The binder covered a helical surface of a DIP1984 family protein from Floricoccus, where arginines, lysines and glutamates lay among small nonpolar patches. All structures and binding effects described here were predicted, not measured.

Target sequence: MKLAELLMERKDIQIKLAEIKERMNSVVRIQEGDTPEIDPLVLIKQFEETNKRLVKVVETIEKANQETLMDKGKTLAQALVAREGLRRQHLFYTSVINQASEKVHRYSNSEIKDIVTVDLADLHKKKDQIAKKLREIDAKIQEKNWNIEVEEK

Starting 68-residue minibinder: MSEDDRERAYDEAYDLLRRNGVDLDYDEINSLDVKSLILLLRGALPSTEDKREAEEIAEAIEELEELQ

Here is the predicted structure of the unmutated complex.
């Protein structure tokens, strides 16, 4: 199976765990005289079995991330960390630009103006450069996710 | 609704889910529809002992509900 398919399975497992928790919440405490929609012991067992499967899936993914080589001797794990750093940079620039561009509705203080203390043109350029780097690293990560074979399951 | 609003709501949800032990990376979170992301956030709600974290999760859910 491809690493990308295992990542899809991890996602499906996480959704299933959340569904089990939501069903459990509806039956763990009920009004006197009512019957639970499903036996809570069944939900506990389903959670435990599903969680054991999640642990194996995550272990396989993390091993594959550390063993897979990208360009220039970087591992897939290192590329994922670098992408996370680029994501935080992009979010920071986006947040600063949005804050600086926010319109202020203050009618009681017309004699004092807000000023923009940063070079917005430069920040837009930095954001665009980071967005390009994000697209490039993301394409390389996705290529590896679809080309790497994993044995789990 | 703008793509910036969606991106911000998804980024906040991602950070909250990671803090609460949900093993998904950003690509996986960003591929979810809003309903599934809300479901994950509800499943990640902490005990009543961490009211600040529970409030952050509730606010993130409300923001996502506005995208629907």

Each trial mutated the template, the best binder so far, and was compared with it.

Trial 1 made L24→R, D25→V and E28→G. Loop residue L24 had rested against target R10, K11 and Q14, while D25 and E28 formed salt bridges with target R83 and R10, respectively. Carrying these mutations, the modelled complex appeared far less stable. The binder could not be placed reliably; making it more positive beside basic residues probably hurt.

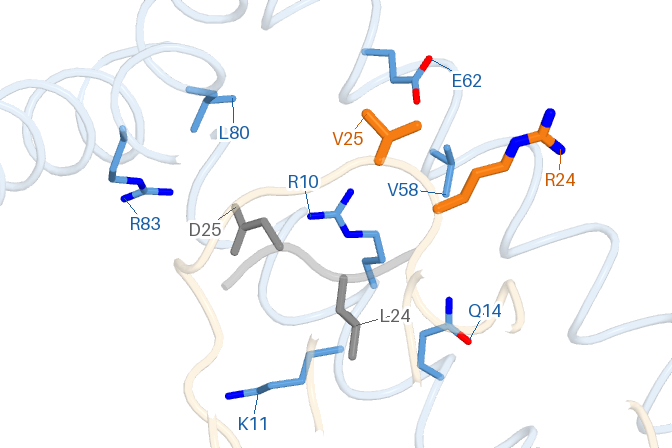
L24→R and D25→V are overlaid on the earlier pose near target R10, K11, Q14 and R83, with old side chains gray, new ones orange and target residues blue. These views use one predicted model apiece and draw its polar contacts as dashes; some don't hold up in repeat predictions, and the text doesn't count them.

Trial 2 made D11→Y, D23→I and E56→R. In helix 1, D11 had paired with target R87 and touched L91; D23's backbone hydrogen-bonded to target R10, and E56 had no steady partner. Predicted affinity climbed, and this became the template. Y11 lay against target R87 and L91, I23 kept the backbone bond, and binder D27 gained a bridge to R87. An aromatic ring may suit that arginine and leucine patch, though no mutation was isolated.

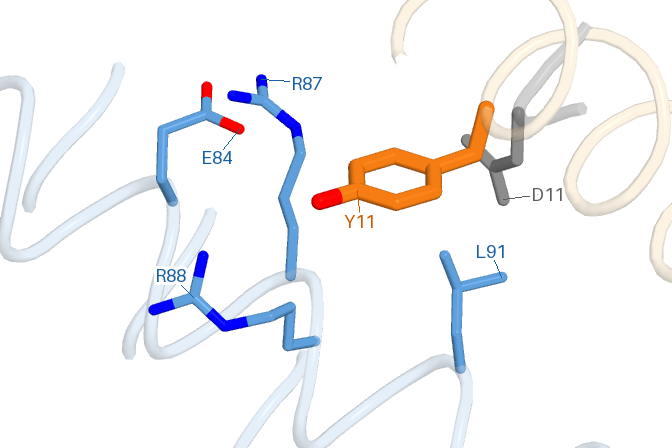
D11→Y is shown with target E84, R87, R88 and L91.

Trial 3 made E7→K, Y26→N and G43→P. E7 had hydrogen-bonded to target H90, Y26 leaned on target R87, and G43's backbone bonded to target K21. Predicted binding worsened greatly. K7 and N26 lost steady contact, while P43 met target A18, K21 and E22. The lost contacts, or proline straining helix 3, could have been responsible.

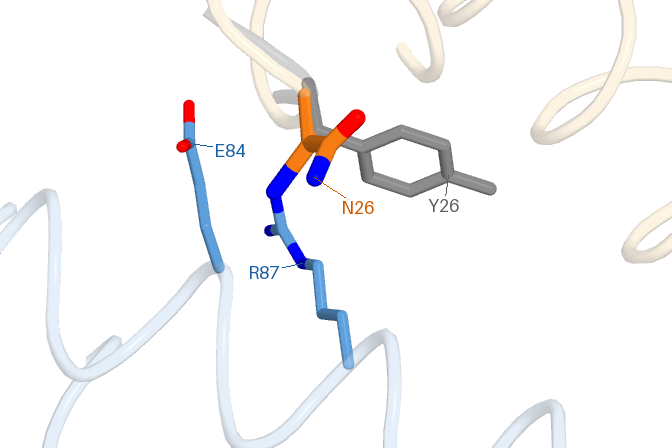
Y26→N is shown with target E84 and R87.

Trial 4 made R8→I, D27→E and G43→V. R8 had grazed target L91, D27 in helix 2 bridged target R83 and R87, and G43 bonded to target K21. Modelled in complex, the variant was seemingly a stronger binder and became the template. I8 settled against target L91 and V43 against target A18 and K21; E27 kept the R87 bridge and lay along R83. Added nonpolar contact plausibly contributed.

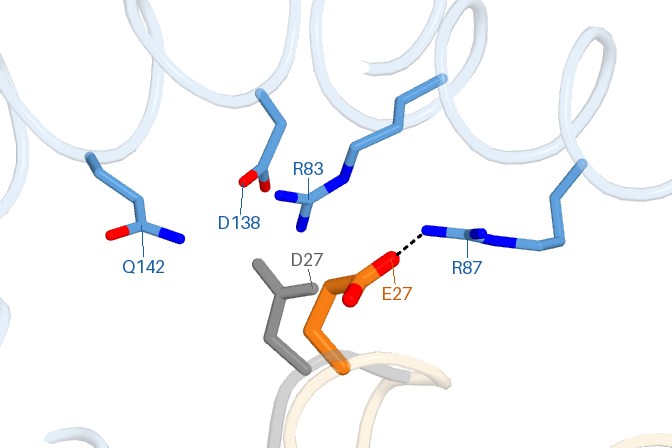
D27→E is shown with target R83, R87 and D138.

Trial 5 made E7→L and E66→R. E7 had bonded to target H90; E66, in helix 4, had no steady contact. With both mutations, the computed complex appeared much less stable. L7 touched target H90 and T94, but its side chain could not hydrogen-bond. That loss seemed the likelier cause, although R66 could not be excluded.

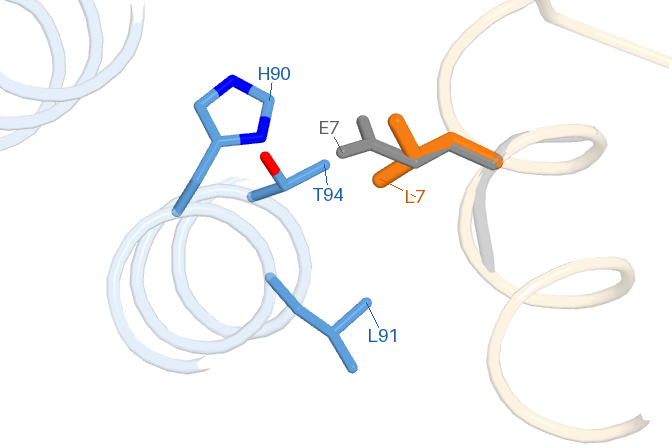
E7→L is shown with target H90, L91 and T94.

Trial 6 made E7→A and Y11→N, replacing the partner of target H90 and the ring against target R87 and L91. Expected affinity slipped. A7 made no steady contact, N11 hydrogen-bonded to R87 while still touching L91, and binder E27 lost its R87 bridge. The new bond apparently did not make up for the losses.

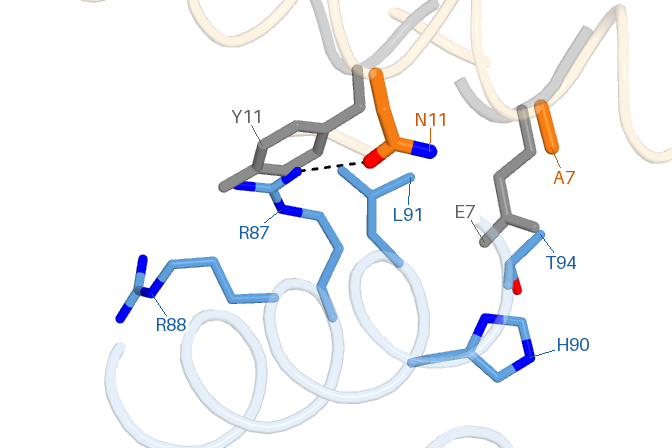
Y11→N and E7→A are shown with target R87, H90 and L91.

Trial 7 made D4→T, I8→T and R18→W, all in helix 1. D4 had bridged target K127, I8 touched target L91, and R18 bridged target E84. Modelled binding worsened sharply. Both bridges vanished, T8 only brushed L91, and W18 found no steady partner. Losing complementary charges probably mattered.

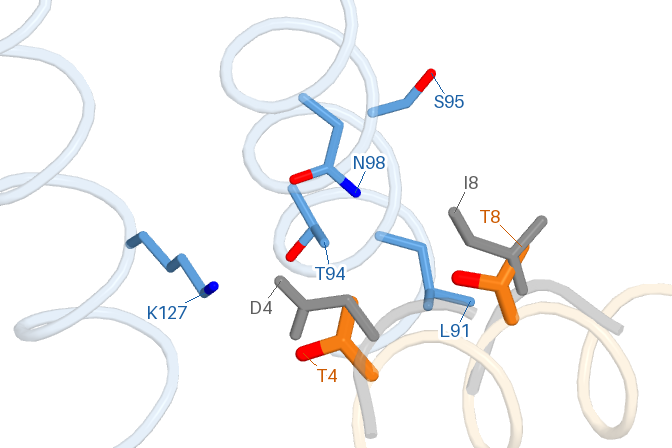
D4→T and I8→T are shown with target L91, T94 and K127.

Trial 8 made D5→E, E27→D and S31→N. D5 had skimmed target N98, E27 engaged target R83 and R87, and S31 hydrogen-bonded to target K11. The variant was predicted to be a much weaker binder. E5 remained marginal, D27 kept the R87 bridge but left R83, and N31 lost K11. Shorter reach at 27 or the missing hydrogen bond may have explained it.

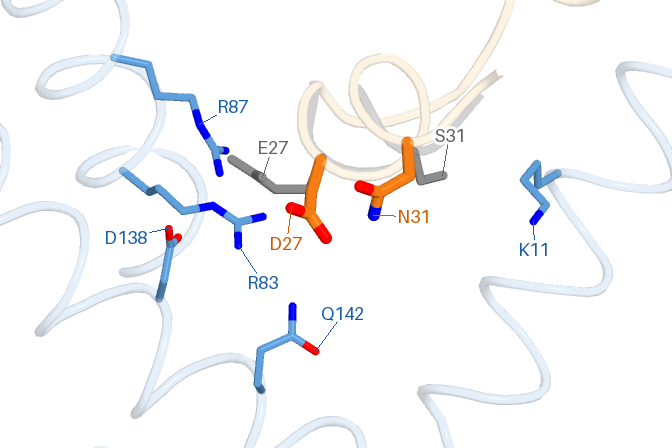
E27→D and S31→N are shown with target K11, R83 and R87.

Trial 9 made D4→P, I8→V and L40→N. D4 had contacted target T94 and K127, I8 met target L91, and L40 lightly touched target Q14, I15 and A18. Carrying these changes, the modelled complex appeared far less stable. No dependable arrangement emerged to explain why, though removing D4's charge or making helix 3 more polar might have contributed.

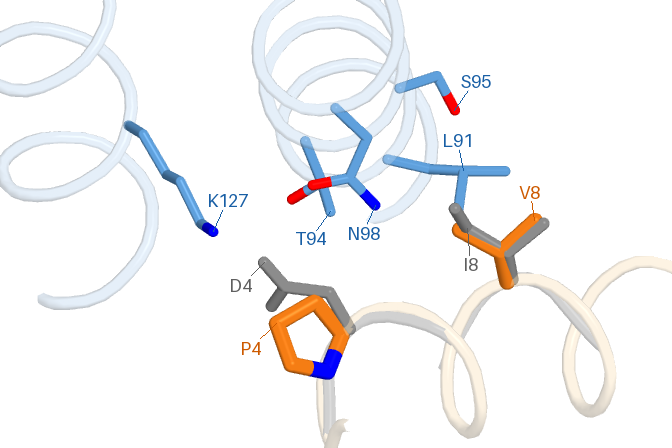
D4→P and I8→V are overlaid on the earlier pose near target L91, T94 and K127.

Trial 10 made I8→P and L32→F. I8 had sat against target L91, and loop residue L32 against target K11. Predicted affinity fell steeply. The binder's position became uncertain; proline may have disrupted helix 1, but the bulkier F32 was not tested separately.

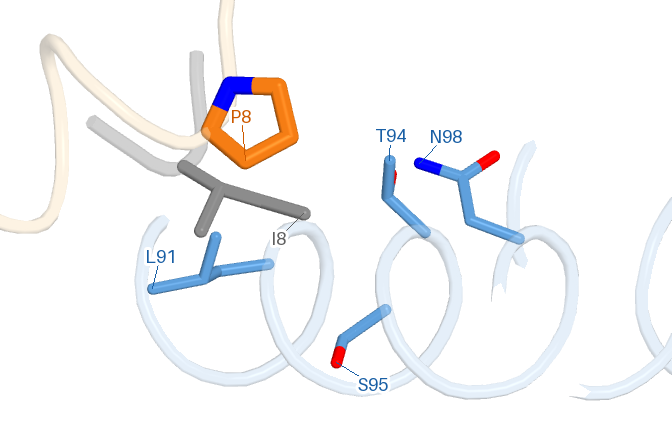
I8→P is shown with target L91, T94, S95 and N98.

Trial 11 made I23→D and L32→M. I23 had touched target V58 and bonded through its backbone to target R10 and Q14; L32 met target K11. Computed binding roughly held, and the template stayed. D23 kept the R10 backbone bond and added a salt bridge there, but approached the like charge of target E62. M32 reached target I15 as well as K11. Gains and losses perhaps cancelled.

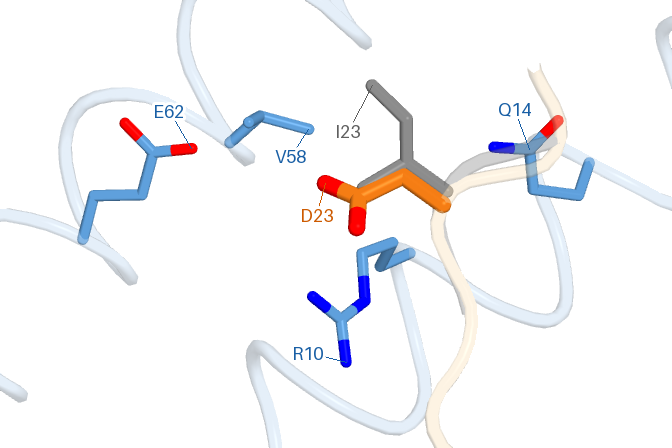
I23→D is shown with target R10, Q14, V58 and E62.

Trial 12 made I23→S and E27→D. I23 had contacted target R10, Q14 and V58, and E27 target R83 and R87. As modelled, the variant was seemingly a far weaker binder. Its contacts could not be read with confidence, although the result echoed the earlier shortening of E27.

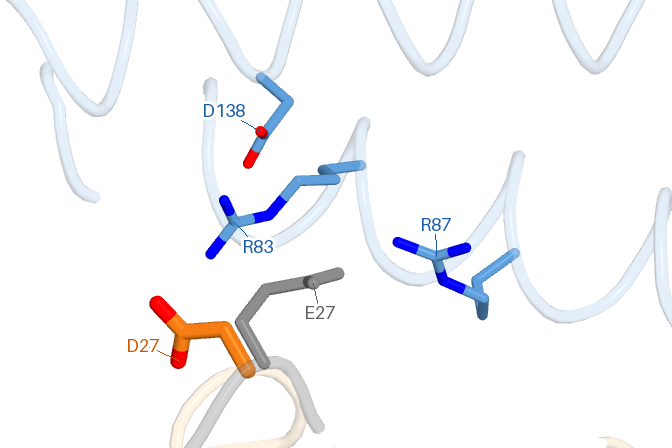
E27→D is overlaid on the earlier pose near target R83, R87 and D138.

Trial 13 made I23→H and L24→F, in the loop covering target R10, K11, Q14 and V58. With this pair, the predicted complex appeared much less stable. H23 retained only the backbone bond to R10, and F24 kept K11 and Q14 but lost R10. The rings may have fitted this stretch poorly.

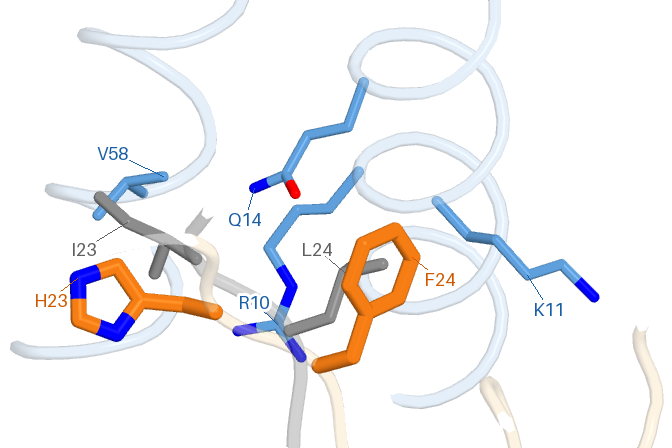
L24→F and I23→H are shown with target R10, K11, Q14 and V58.

Trial 14 made I8→L, R18→N and D25→E. I8 had touched target L91, while R18 and D25 bridged target E84 and R83, respectively. Computed affinity slipped. L8 spread across target L91, T94 and S95, and E25 bridged target R10 and R83, but N18 lost E84. That loss possibly outweighed the added contacts.

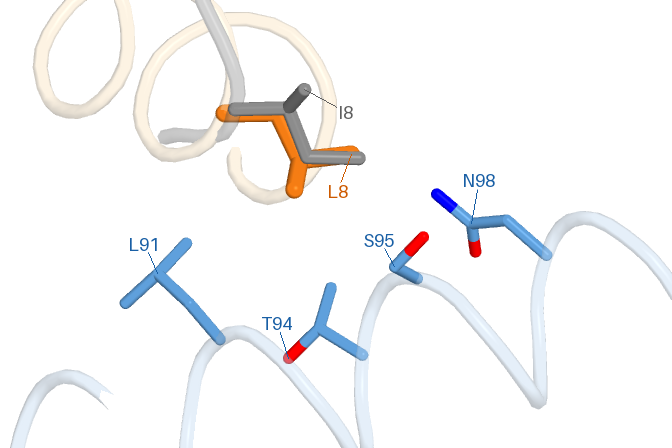
I8→L is shown with target L91, T94 and S95.

Trial 15 made D25→S and S36→I. D25 had bridged target R83; S36, in helix 3, had no steady partner. Predicted binding improved, and the variant became the template. S25 only skimmed target R10 and R83, I36 rested on target I15, and binder E7 gained contact with target L91 and T94. Covering I15 plausibly helped, and the bridge from position 25 seemed dispensable here.

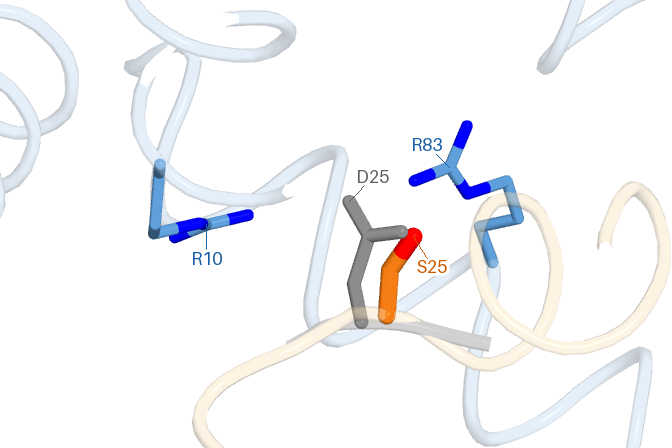
D25→S is shown with target R10 and R83.

Trial 16 made Y11→W, R18→Y and E27→Q. Y11 had lain against target R87 and L91, R18 bridged target E84, and E27 bridged target R83 and R87. The modelled variant was seemingly a much weaker binder. W11 additionally reached target R88, but Y18 lost contact and Q27 offered only a hydrogen bond to R83. The missing salt bridges were a likely cause.

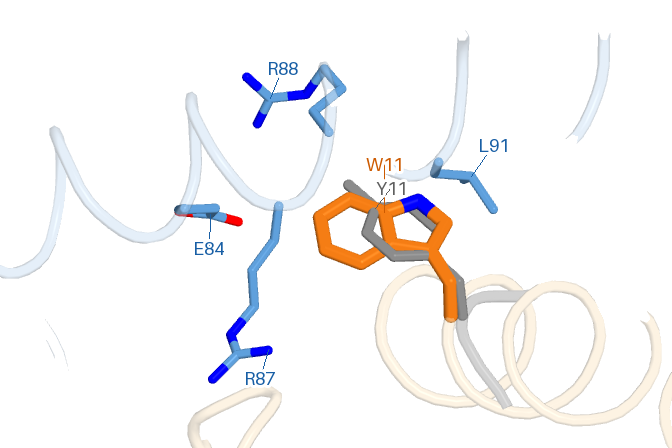
Y11→W is shown with target R87, R88 and L91.

The best design came from trial 15 and was predicted to bind far better than the start. It carried R8→I, D11→Y, D23→I, D25→S, D27→E, S36→I, G43→V and E56→R.

Final sequence: MSEDDREIAYYEAYDLLRRNGVILSYEEINSLDVKILILLLRVALPSTEDKREAERIAEAIEELEELQ

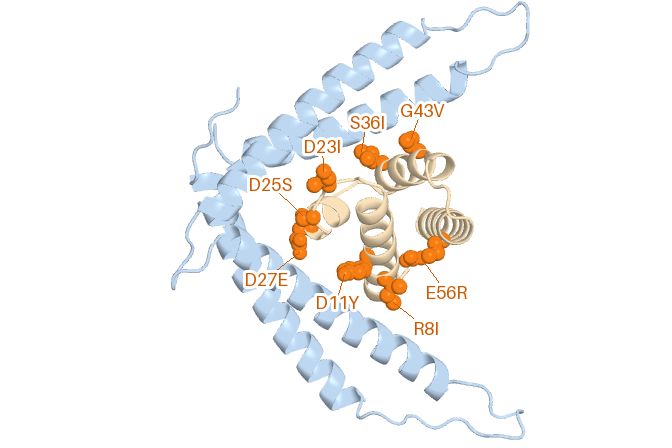
The whole final complex is shown with the target pale blue, the binder pale orange and side chains differing from the start as orange spheres.

The predictions favored matched polar partners, although grouped mutations left individual contributions inferred. On the binder, that meant aspartate at 4 for target K127, arginine at 18 for target E84, and glutamates at 7 for target H90, at 27 for target R83 and R87, and at 28 for target R10. They also favored tyrosines at 11 and 26 against target R87, and aliphatic side chains elsewhere: I8 by target T94, L24 by target K11 and Q14, I36 on target I15, and V43 on target A18. Binder position 23 bonded through its backbone and accommodated isoleucine or aspartate.

The predictions disfavored variants that replaced binder E7 or R18, shortened or neutralized E27, put proline in the contacting helices, or placed rings at 23 and 24. Extra contacts nearby did not rescue designs that gave up E7, R18 or E27.